Side-chain replacements in a minibinder against a sigma-70 family factor

Target sequence: MVEERLLILRFKRGSPQALRRIYDKYKVELLKLATVLLGDGNAAEDIVHDVFVAFAGSAERIKLTGSLRSYLTTSAVNRVRNHRRNNHRHGGISPEDASLPPSGGPGPAQWAILSEQLALLAEALQQLPYEQREALSLRMEMDMSFRQIAAVQHVPLNTAKGRYRYGMERLRSLLNSEVRQCDPQTT

Starting binder sequence: MRRRRDDDDDDDGEFTARFARMAANFQKALKALKKTGSSKETRILIILLDFFIDILLYFNIRPP

Structure prediction before any mutation:
């Protein structure tokens, strides 16, 4: 808390080292969030880049009413929403195209099964109603309270809770279906 | 893994055990991908594996 406050003060004074530390601290979780919401890793990188470009340009104007993490998360979510409005096709999540089996991991046959499972799960994730996918991601990836999620989504607290629960229920159902069909019990 | 006792109610116990096996398989793959380095092609796989591992572990700890 005191350390983050000092870091923000140095950023506001134009310290490039402070900006770099903030970037290093939050880049990975923002990238994971944007990737899950968009289903497109390249678009997610652009979102995160633009979040930090805008953040860097806001040093003189910015006034944090909450945590820095909450501010950056809200900026990322707003940019994801704008991106989705302008782009309706699903992104290129295609794990089966990506790579050879990793060394020291599963063998080629097991890797093929796992890659197919992951691709189907990624597609199923993209089929969730967006507001539910957003609520569960903010809760699970960004550790937001339901009050914070409700503020980000501009809905009552109970609506945010419902979106989370329905999203998680649907995800559990989809995972159960994938486990039944693709479970390698014979190995 | 405890396959037999997990069937006290057929859906919940069986799903929890299957989710734990899937999470373990995903964790092994994630560890291997991180060891071979972060190529552009593996970046999205790492993110997706990490996400679904977290979800599967959540369901394993908090059955409905």
């Amino acid at each position: 808390m005191v350390e983050e406050r000092l870091l923000i003060l140095r950023f506001k004074r134009g310290s490039p080292q402070a900006l770099r530390r903030i970037y290093d601290k939050y880049k990975v979780e923002l990238l994971k969030l944007a990737t899950v919401l968009l289903g497109d890793g390249n678009a997610a990188e652009d979102i995160v880049h633009d979040v930090f470009v805008a953040f860097a340009g806001s040093a003189e104007r910015i006034k944090l009413t909450g945590s820095l993490r909450s501010y950056l998360t809200t900026s990322a979510v707003n940019r994801v929403r704008n991106h989705r409005r302008n782009n309706h096709r699903h992104g290129g999540i295609s794990p089966e195209d990506a790579s050879l089996p990793p060394s020291g991991g599963p063998g080629p046959a097991q890797w093929a099964i796992l890659s197919e499972q992951l691709a189907l799960l990624a597609e199923a994730l993209q089929q969730l109603p967006y507001e539910q996918r957003e609520a569960l991601s903010l809760r699970m990836e960004m550790d937001m309270s339901f009050r914070q999620i409700a503020a980000v989504q501009h809905v009552p607290l109970n609506t945010a809770k419902g979106r989370y629960r329905y999203g998680m229920e649907r995800l559990r159902s989809l995972l159960n279906s994938e486990v039944r069909q693709c479970d390698p019990q014979t190995t | 893994m405890r396959r037999r006792r997990d069937d006290d109610d057929d859906d919940d116990g069986e799903f929890t055990a299957r989710f734990a096996r899937m999470a373990a398989n995903f964790q092994k793959a994630l560890k291997a991908l991180k060891k071979t380095g972060s190529s552009k092609e593996t970046r999205i796989l790492i993110i997706l594996l990490d996400f679904f591992i977290d979800i599967l572990l959540y369901f394993n700890i908090r059955p409905p």

The target is a sigma-70 family RNA polymerase sigma factor from Planctomycetota. Its largely helical site includes the nonpolar Leu114, Leu118, Leu121, Leu125, Met168 and Leu175, along with the charged Lys32, Glu45, Glu141 and Arg172. The 64-residue binder meets it with two helices, and the starting design is the first reference. All structures, and the effects of every sequence change, are computed rather than measured.

1. The D11E mutant is predicted to bind about as tightly as the reference. Neither Asp nor Glu at this position in the binder's first helix holds a steady target contact, so lengthening the acidic side chain probably matters little. The replacement is not kept.

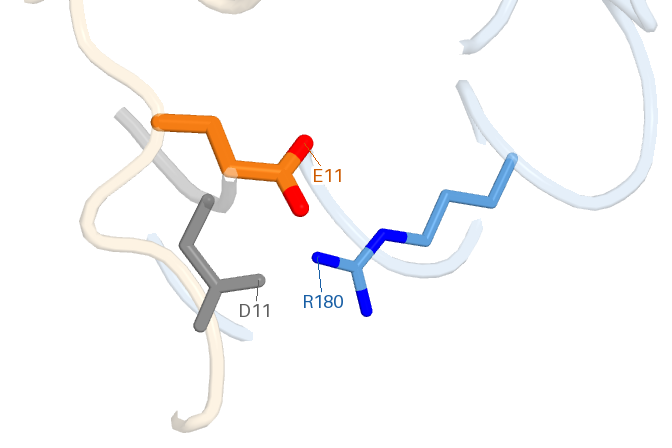
D11E near target Arg180, with the old side chain in gray, the new one in orange and target residues in blue. These views use one predicted model apiece and draw its polar contacts as dashes; the text goes by what most predictions agree on, which may be fewer bonds.

2. With R21W, K40L, I55T and P64G, predicted engagement falls sharply, and no reliable binding arrangement emerges. In the reference, binder Arg21 pairs with target Asp183, and binder Ile55 lies against target Met140, Met168 and Leu171. A small, polar Thr may suit that patch poorly, but its effect cannot be separated from the others.

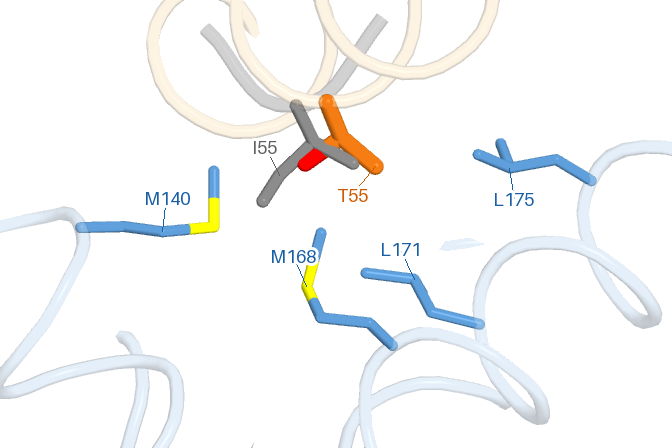
I55T with target Met140, Met168, Leu171 and Leu175.

3. P64W gives a modelled interface about as good as the reference's. Both Pro and Trp rest against target Arg172 from the binder's C-terminus. The larger ring finds no new partner, and Pro stays.

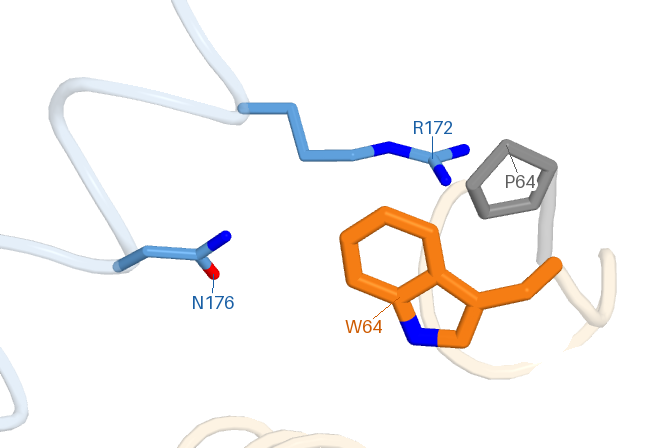
P64W with target Arg172 and Asn176.

4. The binder carrying R21A, F51P, F52Y and F59V compares very unfavorably with the reference in the computation. It shifts on the target, and binder Ala21 forms no salt bridge. Binder Phe51 reaches target Val36, Leu125, Leu136 and Glu141, whereas Pro keeps only Val36 of these and may also distort the second helix. Binder Tyr52 retains its predecessor's partners, while Val59 loses target Leu175.

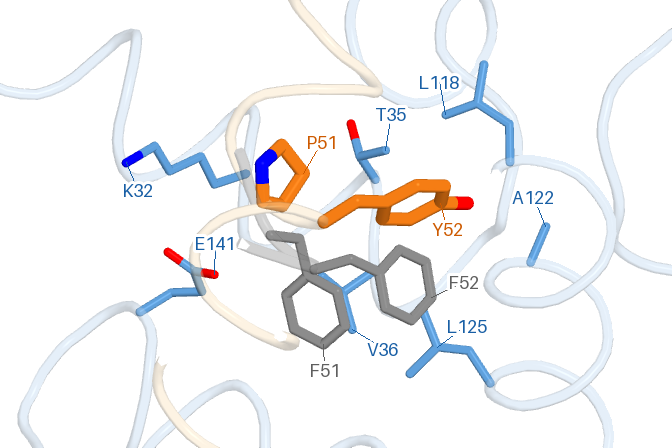
F52Y and F51P with target Lys32, Thr35, Val36, Leu118, Ala122, Leu125 and Glu141.

5. The mutant with F26L, A32Q, L33D and I47L is expected to bind far less tightly than the reference. Its placement is too uncertain to assign contacts. All four original side chains touch the target, and putting a charge where binder Leu33 meets target Pro102 and Trp111 is one plausible cost.

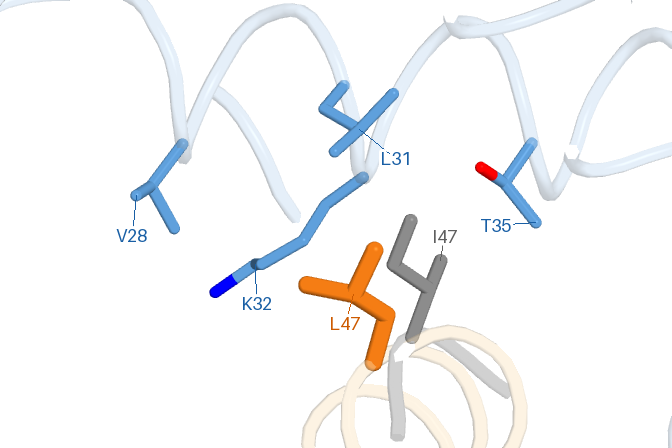
I47L with target Val28, Leu31, Lys32 and Thr35.

6. With F26V alone, predicted engagement drops steeply. Phe26, in the binder's first helix, lies against target Leu114 and Leu121, but Val only grazes target Gln117. Binder Phe52 also loses target Ala122 and Leu125. Val appears too short to reach the leucines, and this single replacement marks position 26 as a likely anchor.

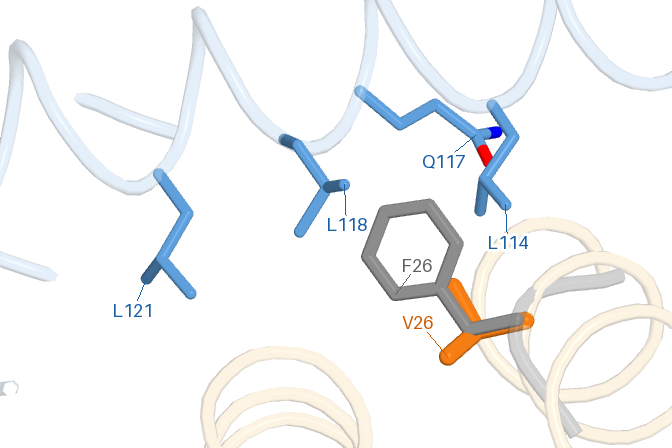
F26V with target Leu114, Gln117, Leu118 and Leu121.

7. R21N, R43Q, F59V and P64Y together yield a poorer modelled interface than the reference. The binder's two arginines give up their salt bridges to target Asp183 and Glu45. Binder Val59 keeps target Arg172 but loses Met168 and Leu175, and binder Tyr64 only brushes target Tyr164. Lost charge pairing and reduced nonpolar contact could both contribute.

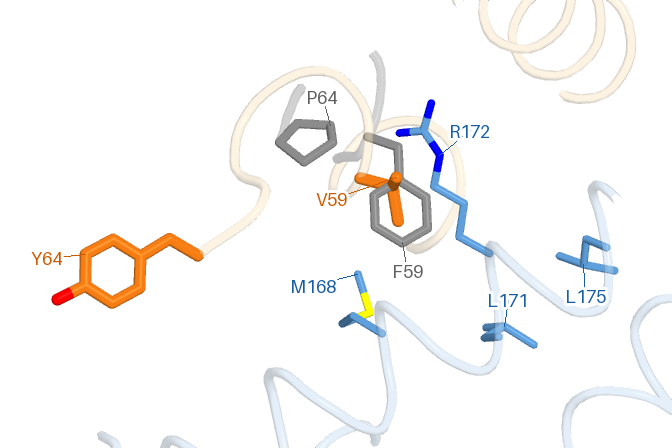
F59V and P64Y with target Met168, Leu171, Arg172 and Leu175.

8. The binder carrying D12E, F26R, L45Q and D50N is computed to fare far worse than the reference. No dependable complex is obtained. Charged or polar groups replace binder Phe26 and Leu45, the latter normally against target Pro95, Ala98 and Trp111. Binder Asn50 also lacks the charge that pairs Asp with target Lys32. Any of these changes could be costly.

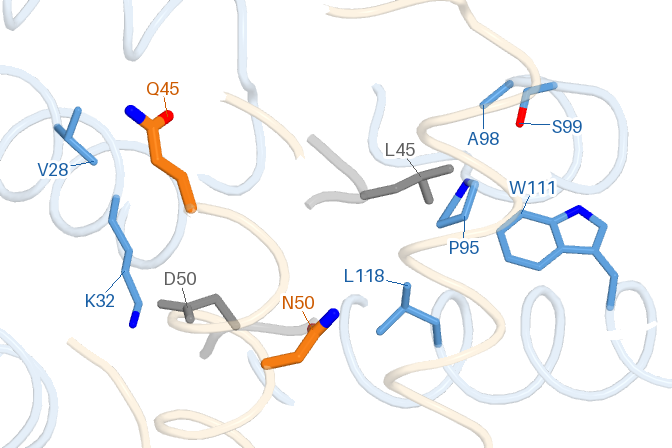
L45Q and D50N, overlaid on the reference pose, with target Val28, Lys32, Pro95, Ala98, Ser99, Trp111 and Leu118.

9. The F19M mutant is predicted to bind more tightly than the reference. In the binder's first helix, Phe19 touches target Leu175, Asn176 and Val179, while Met keeps only Leu175. However, binder Phe15, Ala29 and Phe59 gain target Leu175, Pro106 and Leu171, respectively. Flexible Met may let its neighbors settle better, offsetting losses that include the salt bridge from binder Asp54 to target Lys32. This mutant becomes the reference.

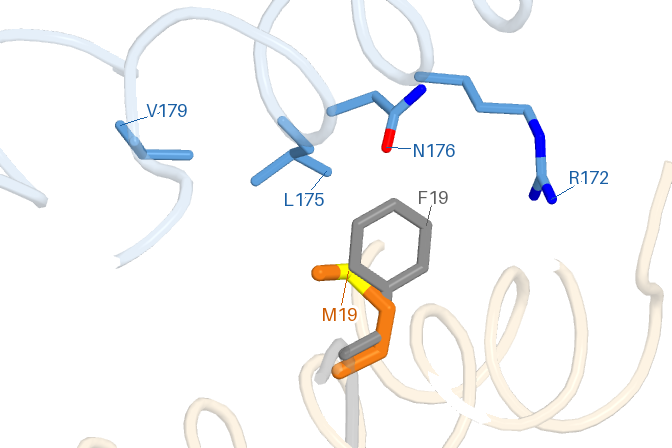
F19M with target Arg172, Leu175, Asn176 and Val179.

10. With F26W, predicted engagement weakens. Binder Phe26 now contacts target Leu114, Gln117, Leu118 and Leu121, whereas Trp retains only Leu114 and Leu121. Binder Leu48, Phe52 and Leu56 also lose nonpolar partners. Taken with the Val result, this suggests a space matched to Phe, with Trp too bulky.

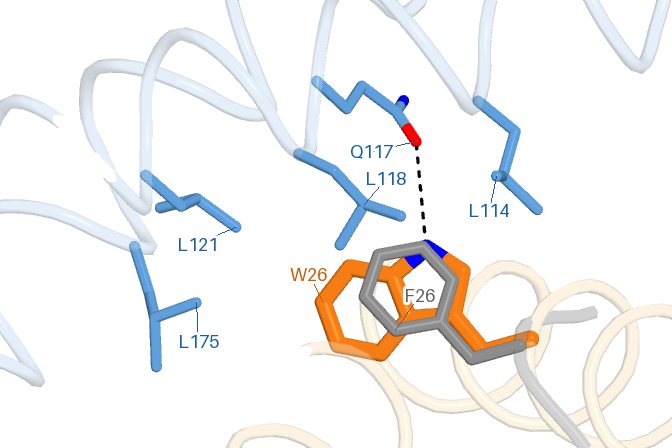
F26W with target Leu114, Gln117, Leu118, Leu121 and Leu175.

11. D6S, E14V, I47M and D54L give a modelled interface far poorer than the reference's. Binder positions 6 and 14 have no steady target contact before or after, and position 54 only skims target Met140. Binder Met47 loses target Thr35, while binder Leu48 and Phe51 lose target Leu118 and Leu136. These modest changes do not readily explain so large a decline.

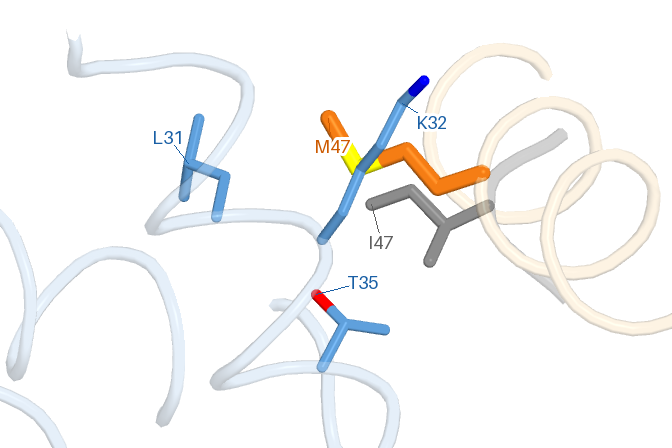
I47M with target Leu31, Lys32 and Thr35.

12. The binder carrying A29G, K40V, I44A and I47Y compares favorably with the reference in the computation. Binder Gly29 only lightly touches the target. In the second helix, Val40 trades a salt bridge with target Glu45 for packing against target Gly41, Asn42 and Glu45. Binder Ala44 meets target Ile93 instead of Gly41, and binder Tyr47 keeps target Leu31, Lys32 and Thr35. Smaller side chains may seat this end of the helix better, but no replacement is isolated. All four enter the new reference.

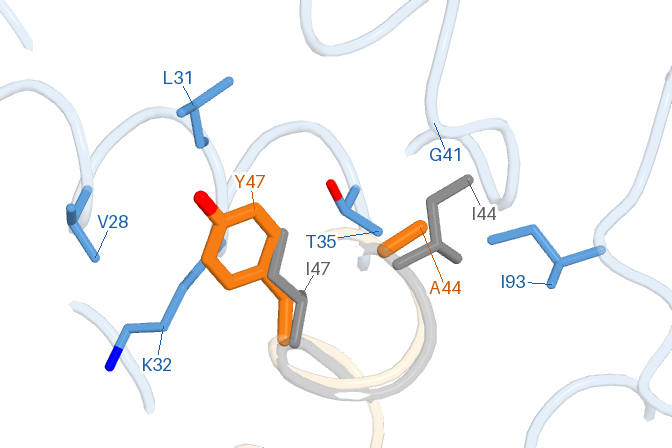
I47Y and I44A with target Val28, Leu31, Lys32, Thr35, Gly41 and Ile93.

13. The mutant with R18E, F26W, F52I and F59Q is expected to bind much less tightly than the reference. The binder moves, and its Glu18 has no steady contact. Binder Trp26 and Gln59 hydrogen-bond to target Gln117 and Arg172 but shed nonpolar partners, while binder Ile52 loses target Leu118, Ala122 and Leu125. The hydrogen bonds apparently cannot make up for the lost packing.

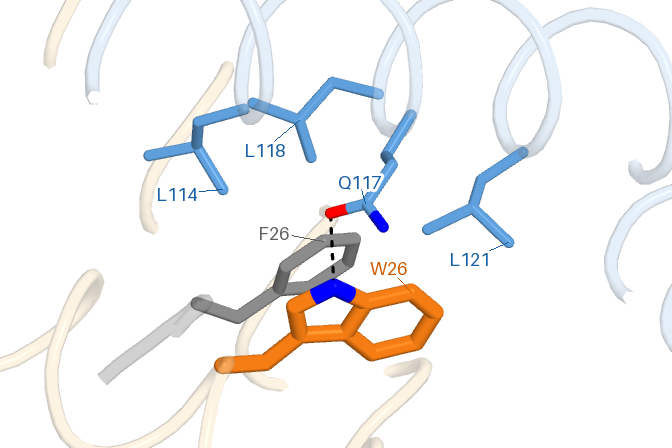
F26W with target Leu114, Gln117, Leu118 and Leu121.

14. With L33Y, L48G, L49I and D50N, predicted engagement fades drastically. The binder shifts, and its Tyr33 adds contacts with target Gly105 and Pro106. In the second helix, however, Gly48 loses target Ile93, Ile49 only grazes target Leu118, and Asn50 leaves target Lys32. Gly may also destabilize the helix, though the individual effects are unresolved.

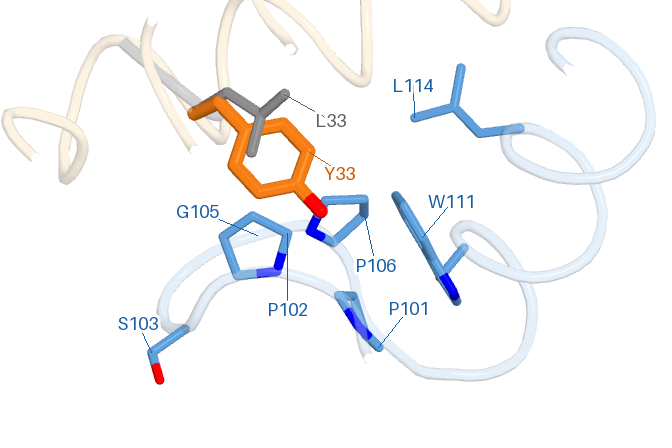
L33Y, with the reference binder overlaid on the new pose, beside target Pro101, Pro102, Ser103, Gly105, Pro106, Trp111 and Leu114.

15. D54K yields a poorer modelled interface than the reference. Binder Asp54 makes only marginal contact with target Met140. Lys forms a salt bridge with target Glu141 but also approaches the positive target Lys32, and binder Met22, Phe26 and Phe59 each lose a target leucine. Repulsion and looser packing probably outweigh the new pair.

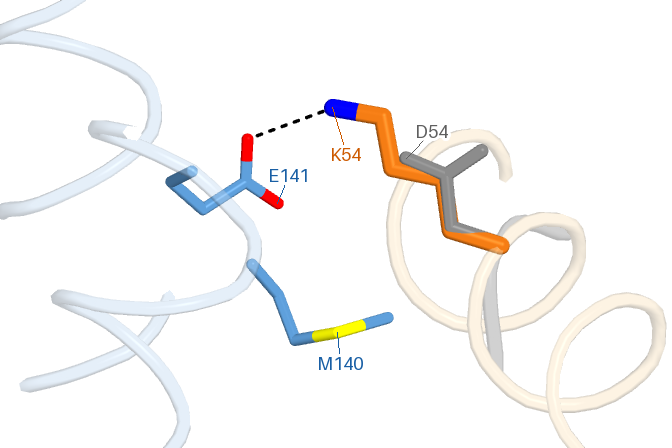
D54K with target Met140 and Glu141.

16. The binder carrying F52Y is computed to bind less favorably than the reference. Like Phe, Tyr reaches from the second helix to target Leu118, Leu121 and Leu125, but it loses target Ala122. Binder Leu33 also parts from target Trp111. The added hydroxyl likely fits poorly in these nonpolar surroundings.

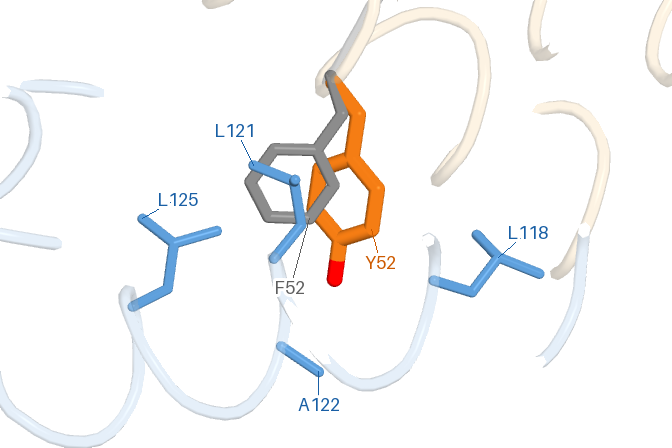
F52Y with target Leu118, Leu121, Ala122 and Leu125.

The best design overall is mutant 12, which carries F19M, A29G, K40V, I44A and I47Y. It has a confidently modelled interface and is predicted to bind far better than the starting design.

Final binder sequence: MRRRRDDDDDDDGEFTARMARMAANFQKGLKALKKTGSSVETRALIYLLDFFIDILLYFNIRPP

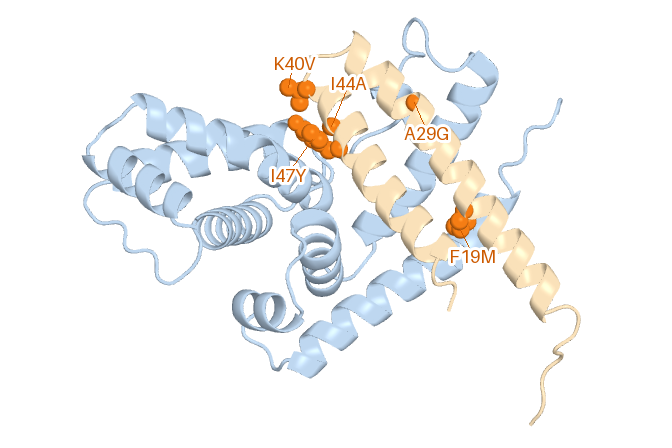
The final complex, with the target in pale blue, the binder in pale orange and side chains that differ from the start as orange spheres.

For this target, the predictions favor closely fitted nonpolar side chains. The clearest preferences are Phe at binder positions 26 and 52, against the target surface from Leu114 to Leu125, and Met over Phe at binder position 19, beside target Leu175. Binder Phe51, Ile55 and Phe59 extend the packing toward target Leu136, Met140 and Met168, and binder Leu33 covers target Pro102 and Trp111, although these positions are changed only in combinations. Gly29, Val40, Ala44 and Tyr47 in the binder are supported as a set. The final model also keeps salt bridges from binder Arg43 to target Glu45 and from binder Asp50 to target Lys32.

The predictions disfavor a much smaller or a larger side chain at binder position 26, a hydroxyl at 52 and a positive charge at 54. They give no support to trading nonpolar packing for new hydrogen bonds or salt bridges.